User: Which surface of the target does this nanobody cover? The target is an 8-oxo-dGTP diphosphatase from Actinomycetota.

Target: MVRIVVAGAVIREWGGANRVLLAQRAYPPHLAGLWELPGGKVEEGESPAQALERELREELEIEVVGGDRIGDAVPVGDDLELRAYRARWVAGEPVAVEHRALGWFDDAEVVRLADSGEMVPADVGWVRELVDLLRRPGPF

Starting nanobody: QLQLVESGGGLVQAGGSLRLSCTASGSRYDSGWFRQGPGKEREFVAVINSDGDITYYVDSVKGRFTISRDNAKNTLYLQMNSLKSEDTAVYYCAALGAKGKHPDYWGKGTRVTVSS

Modelled complex:
């Protein structure tokens, strides 16, 4: 049985560009300082959308509505599968509750983070889809 | 569900060595060792990525402990040299999933006692 971990892409427009919210890991030490889509494990009795909404509320103090799947699932060991989703912002301003920092990145910046090894490796496979989303005209 | 089983703990004199093993029922994760001393919180000791080429250690064990893995055997190791009484603890193997602030899987632990 494969357990699901969800990650959310919150996208907002400002300064003439669409930007995705990334969170900088503080832990574990080999991932500290790397950027990721925030999220967490789906718990018993939750849908992926419910887990994403709960995780982003806990980690960022924002309210979101879970949306479409982004890209391919990423296997983690034998037992876990990491899935990315759109997470439409509804309310709140992001606060780094558990992460080292938060940042809003446009398409070029996401590519640079990935190319320079500054993204969590598990998330790198979604860069193409994230860039495609960031290059769409709004709204998100 | 991934199972982690530690072995190799025991009683050892200060200055001595022990090698802990952790056998996993499944495939490779980023993995680590944690420990909990008497009356203390569980603390990070060492981590190794799934490929085995990146490691990190807590400062108090650098130069004395070595984490390694044998992916063909799904086994994680902690070589502990120059042991001190402060190293007395229950040692836990852990597997790290994704996105979490805590390991996703824990072993039951193996006791290490370092006598003066």
């Amino acid at each position: 049985m494969v357990r699901i971990v969800v990650a959310g892409a919150v996208i907002r427009e400002w300064g003439g560009a669409n930007r995705v919210l990334l969170a900088q890991r503080a832990y574990p030490p080999h991932l500290a300082g790397l950027w990721e889509l925030p999220g967490g494990k789906v718990e018993e009795g939750e849908s992926p959308a419910q887990a994403l909404e709960r995780e982003l509320r806990e980690e960022l103090e924002i309210e979101v509505v879970g949306g479409d799947r982004i890209g391919d699932a990423v296997p983690v060991g034998d037992d876990l599968e990491l899935r990315a989703y759109r997470a439409r912002w509804v309310a709140g301003e992001p606060v780094a509750v558990e992460h080292r920092a938060l940042g809003w990145f446009d398409d070029a910046e996401v590519v640079r983070l990935a190319d320079s090894g500054e993204m969590v490796p598990a998330d790198v496979g979604w860069v193409r889809e994230l860039v495609d989303l960031l290059r769409r005209p709004g709204p998100f | 569900q991934l199972q982690l089983v530690e072995s190799g703990g025991g009683l050892v004199q200060a200055g001595g060595s022990l090698r802990l093993s952790c056998t996993a029922s499944g495939s490779r994760y980023d993995s680590g060792w944690f420990r909990q001393g008497p009356g203390k919180e569980r603390e990070f000791v060492a981590v190794i990525n799934s490929d085995g080429d990146i490691t990190y250690y807590v400062d108090s064990v650098k130069g004395r402990f070595t984490i390694s893995r044998d992916n063909a055997k799904n086994t994680l190791y902690l070589q502990m040299n120059s042991l001190k009484s402060e190293d007395t603890a229950v040692y836990y193997c852990a597997a790290l999933g994704a996105k979490g602030k805590h390991p996703d899987y824990w072993g039951k632990g193996t006791r290490v006692t370092v006598s003066s």

Reply: It covers the target's loop from Tyr27 to His30, an acidic loop from Gly77 to Asp79, and strands bearing Val5, Glu36 and Leu82. Numbering is sequential along each chain, not by an antibody scheme. All structures and binding effects here are computed rather than measured, and may be mistaken.

User: With the starting design as the reference, what does Tyr105Asn do?

Reply: Predicted binding is reduced. The binder's Tyr105 lies against target Asp79 and hydrogen bonds to it. Asparagine makes no lasting contact, probably because it is too short.

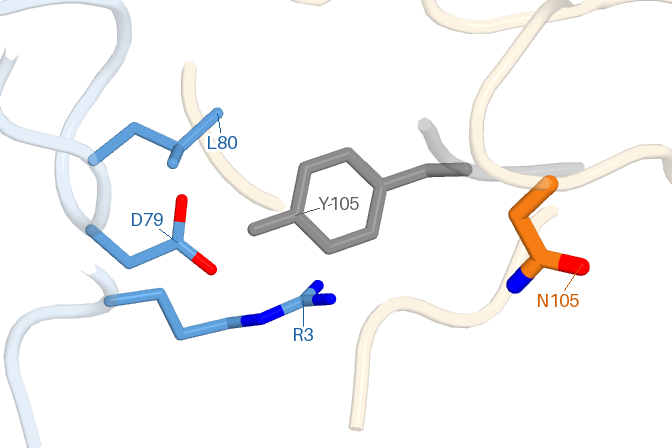
Tyr105Asn near target Arg3, Asp79 and Leu80, with the old side chain gray, the new one orange and target residues blue. Here and below, any dashes link polar atoms that lie close in one sampled model; a bond that most other predictions lack is treated as absent in the text.

User: And Ser27His?

Reply: It is predicted to be about neutral. Serine touches target Gly77 and Asp78, and its backbone hydrogen bonds to Asp78. Histidine simply rests against Asp78, so that bond seems dispensable here.

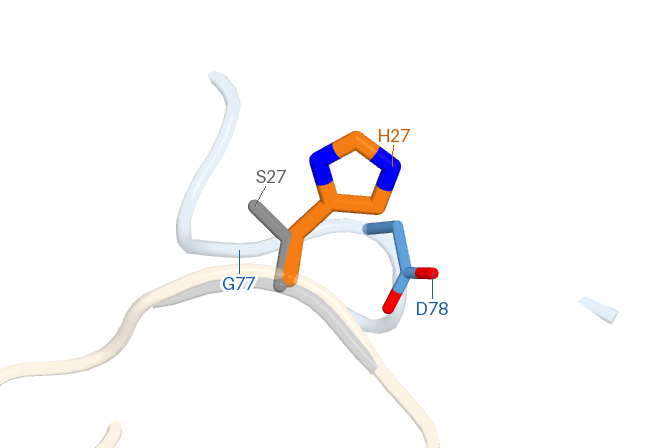
Ser27His beside target Gly77 and Asp78.

User: What about Asp30Glu?

Reply: That is a large predicted loss. The binder's Asp30 sits against target His30 and hydrogen bonds to it. Glutamate keeps the charge but adds a carbon, which may spoil the geometry. The variant cannot be placed reliably, so its contacts are unknown.

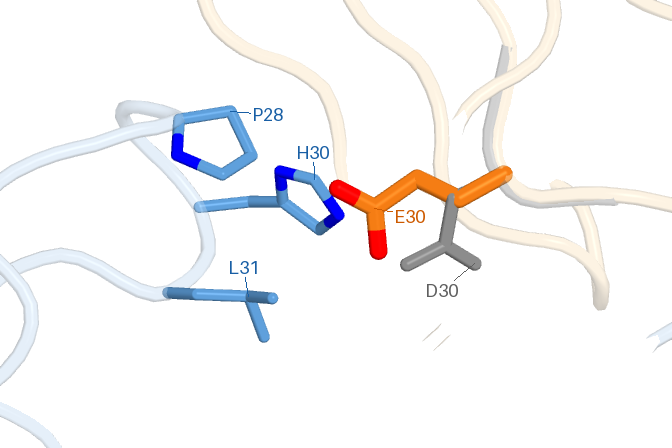
Asp30Glu overlaid on the reference pose, with target Pro28, His30 and Leu31.

User: How does Tyr29Glu fare?

Reply: It is inferior by the score. Tyrosine contacts target Val76 and Gly77 and hydrogen bonds to the Asp79 backbone. Glutamate forms a salt bridge with target Arg3 but sits near Asp79, where like charges probably repel. Among other shifts, the binder's Asp104 loses its salt bridge to target Lys41.

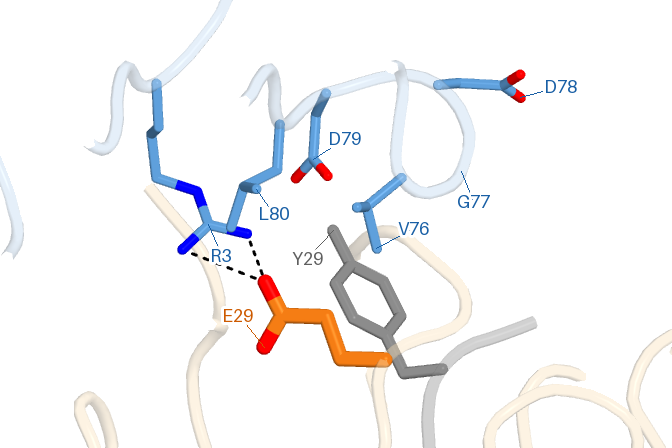
Tyr29Glu with target Arg3 and Val76 through Leu80.

User: What happens with His102Gly?

Reply: Predicted binding is improved, and this becomes the reference. Histidine has no stable contact, glycine only grazes target Tyr27, and the binder's Tyr105 stops packing against target Asp79. These contacts do not explain the gain, though glycine might let the loop bend more comfortably.

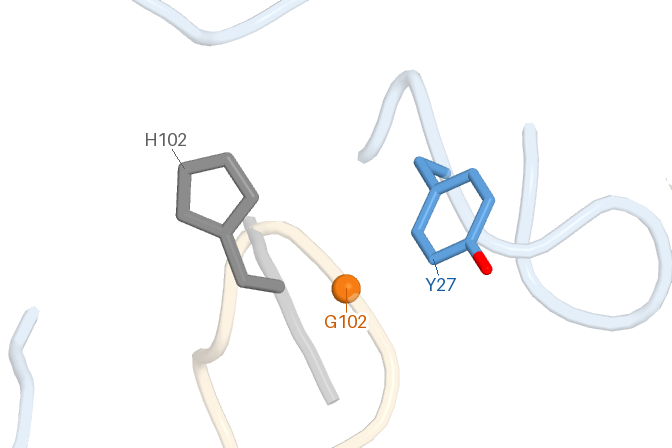
His102Gly beside target Tyr27.

User: On that background, what does Tyr29Phe do?

Reply: It is expected to reduce affinity sharply. In this reference, tyrosine hydrogen bonds to the target backbone at Asp78 and Asp79, and to the Asp79 side chain. Phenylalanine makes none of these bonds and settles against target Val76 and Leu80, while the binder's Ser27 switches from Asp78 to Asp79. The hydroxyl appears to secure the acidic loop.

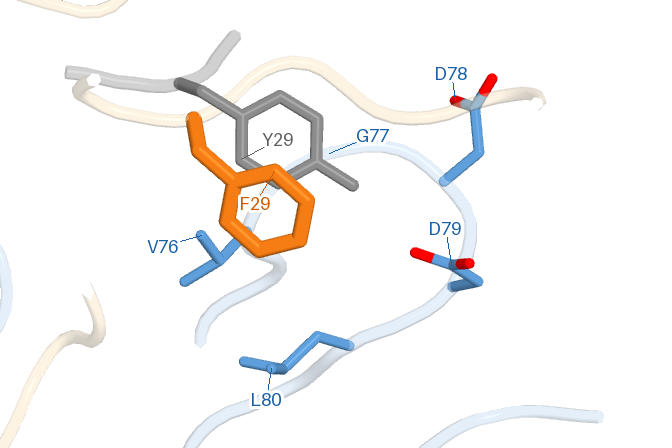
Tyr29Phe with target Val76 through Leu80.

User: And the trial of Lys101Pro?

Reply: It gives a predicted loss. Both residues touch target Glu98, but only lysine forms a salt bridge with it. The missing charge is a likely cause, and proline may also constrain the backbone.

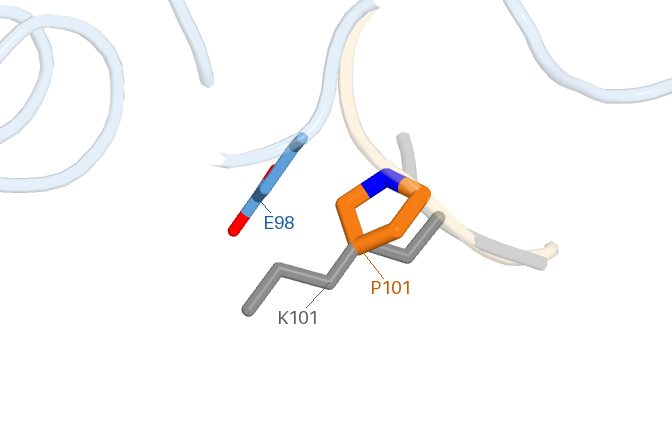
Lys101Pro beside target Glu98.

User: What comes of Ile54Leu?

Reply: The substitution is predicted to be deleterious. Either side chain merely brushes target His30, so the contacts offer no explanation.

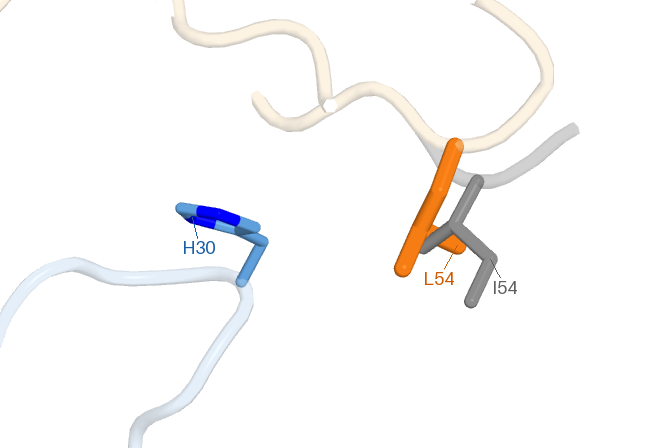
Ile54Leu near target His30.

User: How about Val47Leu?

Reply: Predicted binding is greatly reduced. Both residues lie against target His30, but the binder's Tyr29 loses its bond to the target's Asp79 backbone. The longer leucine may nudge the binder out of place, although the contacts hardly account for so large an effect.

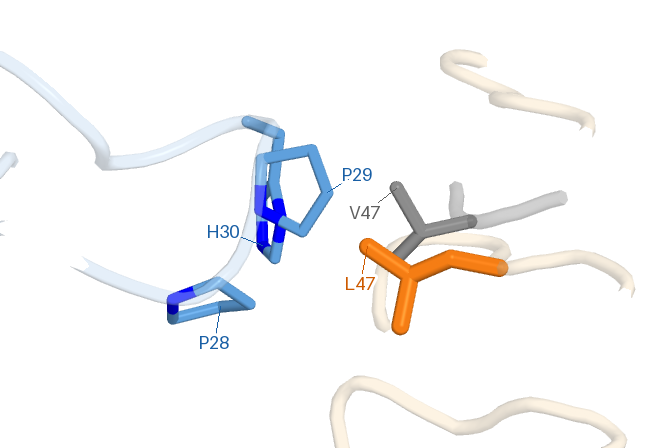
Val47Leu with target Pro28, Pro29 and His30.

User: What does Asp30Thr do?

Reply: It is far inferior by the score. Threonine can hydrogen bond, but lacks the carboxylate that aspartate offers target His30. That explanation is tentative, because no dependable bound arrangement emerges.

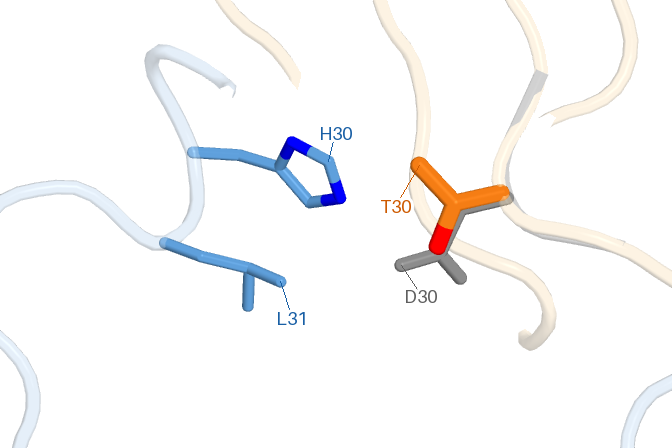
Asp30Thr overlaid on the reference pose, with target His30 and Leu31.

User: And Ser27Met?

Reply: Predicted binding is essentially unchanged. In this reference, serine hydrogen bonds to target Asp78 through both backbone and side chain. Methionine keeps only the backbone bond, suggesting that the hydroxyl adds little.

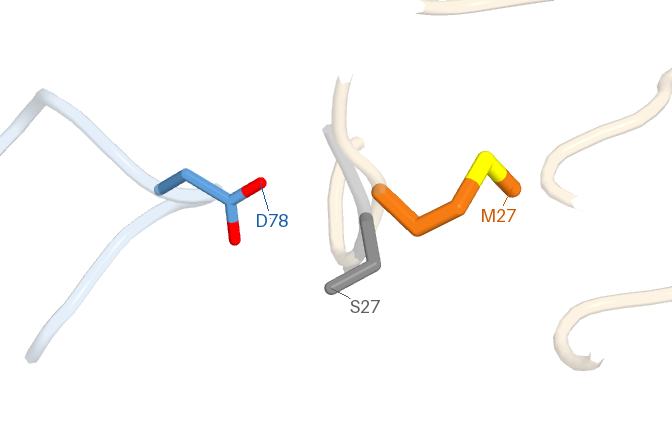
Ser27Met beside target Asp78.

User: What about Ser27Asn?

Reply: This too is predicted to be roughly neutral, so serine stays. Asparagine bonds to both the backbone and side chain of target Asp78 using its own backbone, which may be why the side chain here matters little.

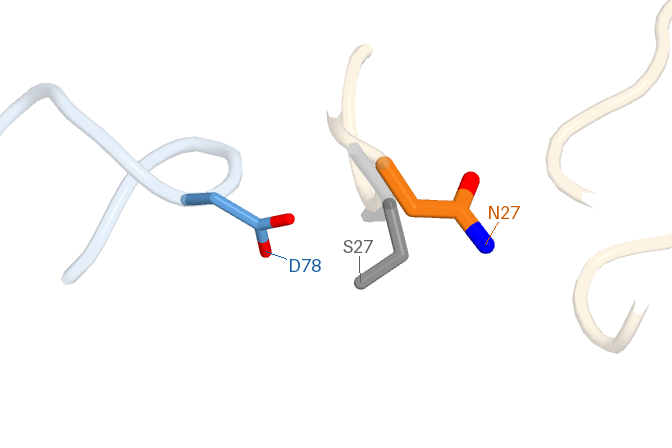
Ser27Asn beside target Asp78.

User: How does Gly102Asp compare with the reference?

Reply: It is expected to reduce affinity. Glycine's faint contact with target Tyr27 disappears, and aspartate finds no steady partner. Despite new contacts elsewhere, the binder's Lys101 loses its salt bridge to target Glu98 and its Lys99 leaves target Leu82, suggesting that the loop rearranges.

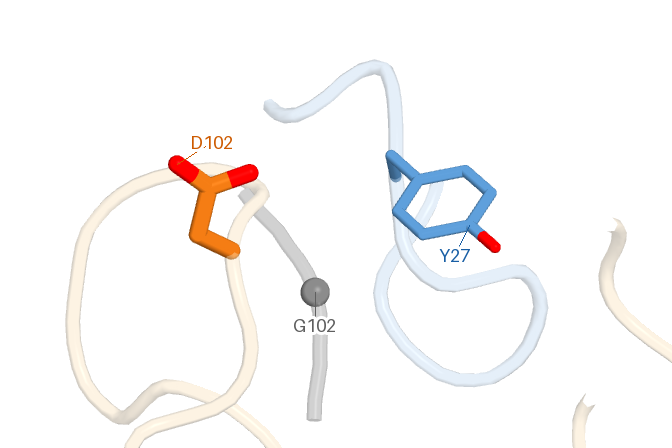
Gly102Asp near target Tyr27.

User: What happens with Gly100Phe?

Reply: A large predicted loss follows. The backbone hydrogen bond to target Arg25 survives, while the binder's Tyr29 loses its bond to the target's Asp79 backbone. The contacts explain little, but this position may need glycine's small size or flexibility.

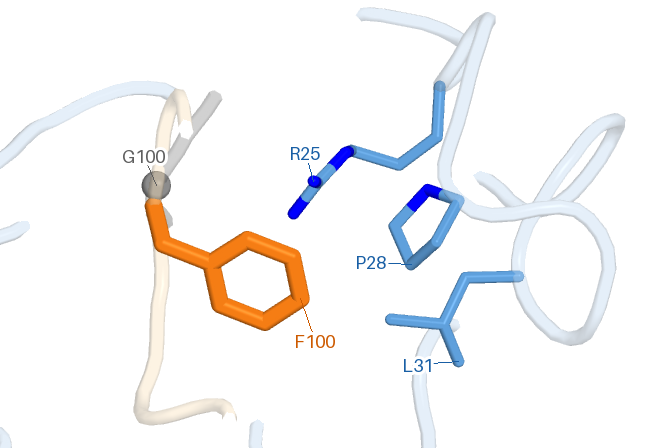
Gly100Phe with target Arg25, Pro28 and Leu31.

User: And Leu96Phe?

Reply: It is expected to enhance affinity, and joins His102Gly in the new reference. Leucine contacts target Pro28, whereas phenylalanine reaches both Pro28 and Tyr27. Aromatic rings sit well against proline and tyrosine, so broader packing probably explains the gain.

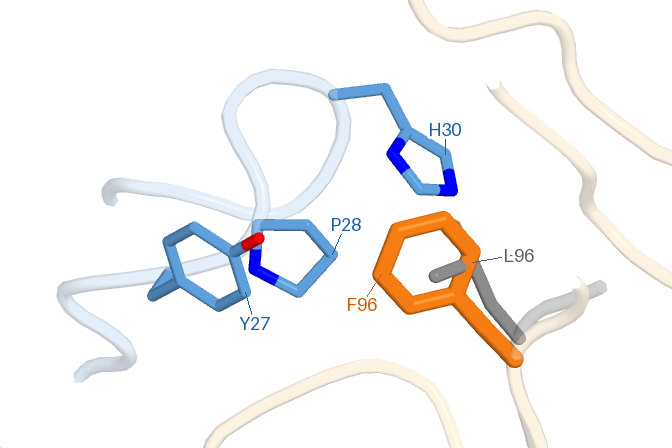
Leu96Phe with target Tyr27, Pro28 and His30.

User: What does Asp30Thr do on this background?

Reply: Predicted binding is again greatly reduced. This time threonine is modelled against target His30, but without aspartate's hydrogen bond, which supports the idea that the bond matters.

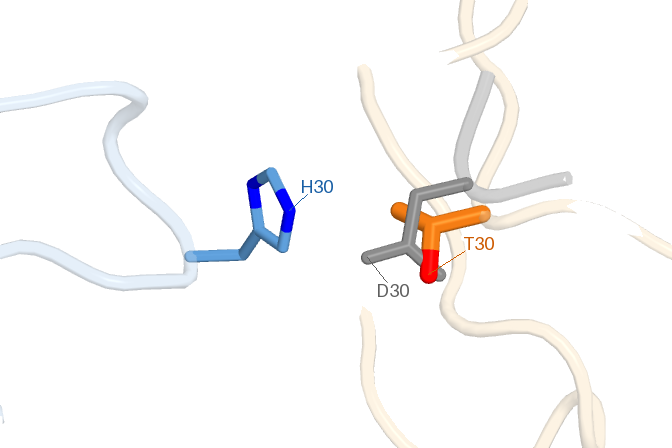
Asp30Thr beside target His30.

User: How does Lys99Tyr fare?

Reply: It is predicted to be strongly deleterious. Lysine nestles among target Val5, Glu36, Gly39 and Leu82, forms salt bridges with Glu36 and Asp123, and hydrogen bonds to the Leu37 backbone. With tyrosine, the binder sits differently and the ring meets target Val76 and Pro121. The positive charge probably anchors the binder in this acidic pocket.

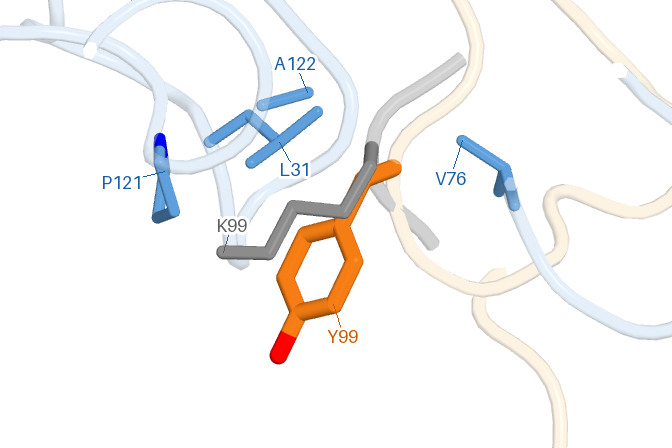
Lys99Tyr with target Leu31, Val76, Pro121 and Ala122, the old binder overlaid on the variant's pose.

User: And Pro103Asp?

Reply: The variant is far inferior by the score. Proline skims target Tyr27, whereas aspartate lightly touches target Arg3, Val5 and Lys41. Some packing is gained elsewhere, but the binder's Tyr29 and Gly100 lose hydrogen bonds to target Asp78 and Arg25, respectively. Proline may serve mainly to shape the loop.

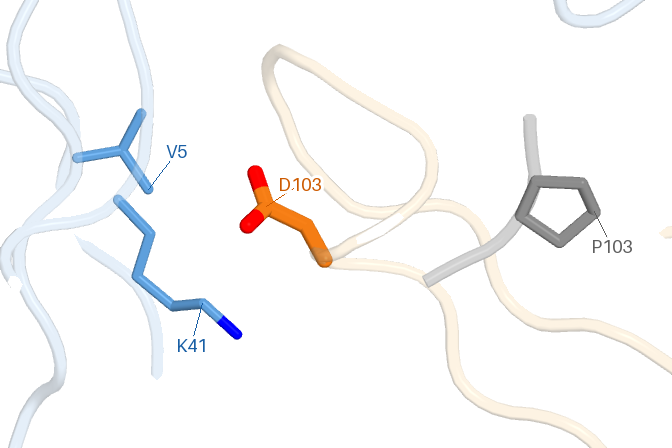
Pro103Asp with target Val5 and Lys41, the old binder overlaid on the variant's pose.

User: Which design is best overall?

Reply: The one carrying His102Gly and Leu96Phe. It shows a large predicted gain over the start, with moderate confidence in its modelled interface.

Final nanobody: QLQLVESGGGLVQAGGSLRLSCTASGSRYDSGWFRQGPGKEREFVAVINSDGDITYYVDSVKGRFTISRDNAKNTLYLQMNSLKSEDTAVYYCAAFGAKGKGPDYWGKGTRVTVSS

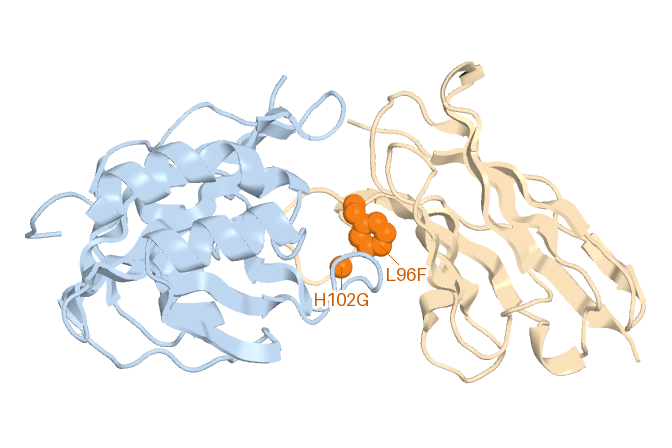
The whole final complex, with the target pale blue, the binder pale orange, and His102Gly and Leu96Phe as orange spheres.

User: What does this target want from a binder?

Reply: The predictions favor precisely placed polar side chains on the binder: Lys99 for target Glu36 and Asp123, Asp30 for target His30, and Tyr29, with its hydroxyl, for the acidic loop. Lys101 adds support at target Glu98, as does Tyr105 at target Asp79. They also favor aromatic Phe96 against target Tyr27 and Pro28, and compact Val47 against target His30.

The binder's Gly100, Gly102 and Pro103 are preferred, probably for loop shape, and so is Ile54, for unclear reasons. Position 27 tolerates every substitution tried. The predictions discourage extra bulk at binder positions 47 and 100, acidic residues at 29, 102 and 103, and the assumption that a similar side chain is a safe replacement.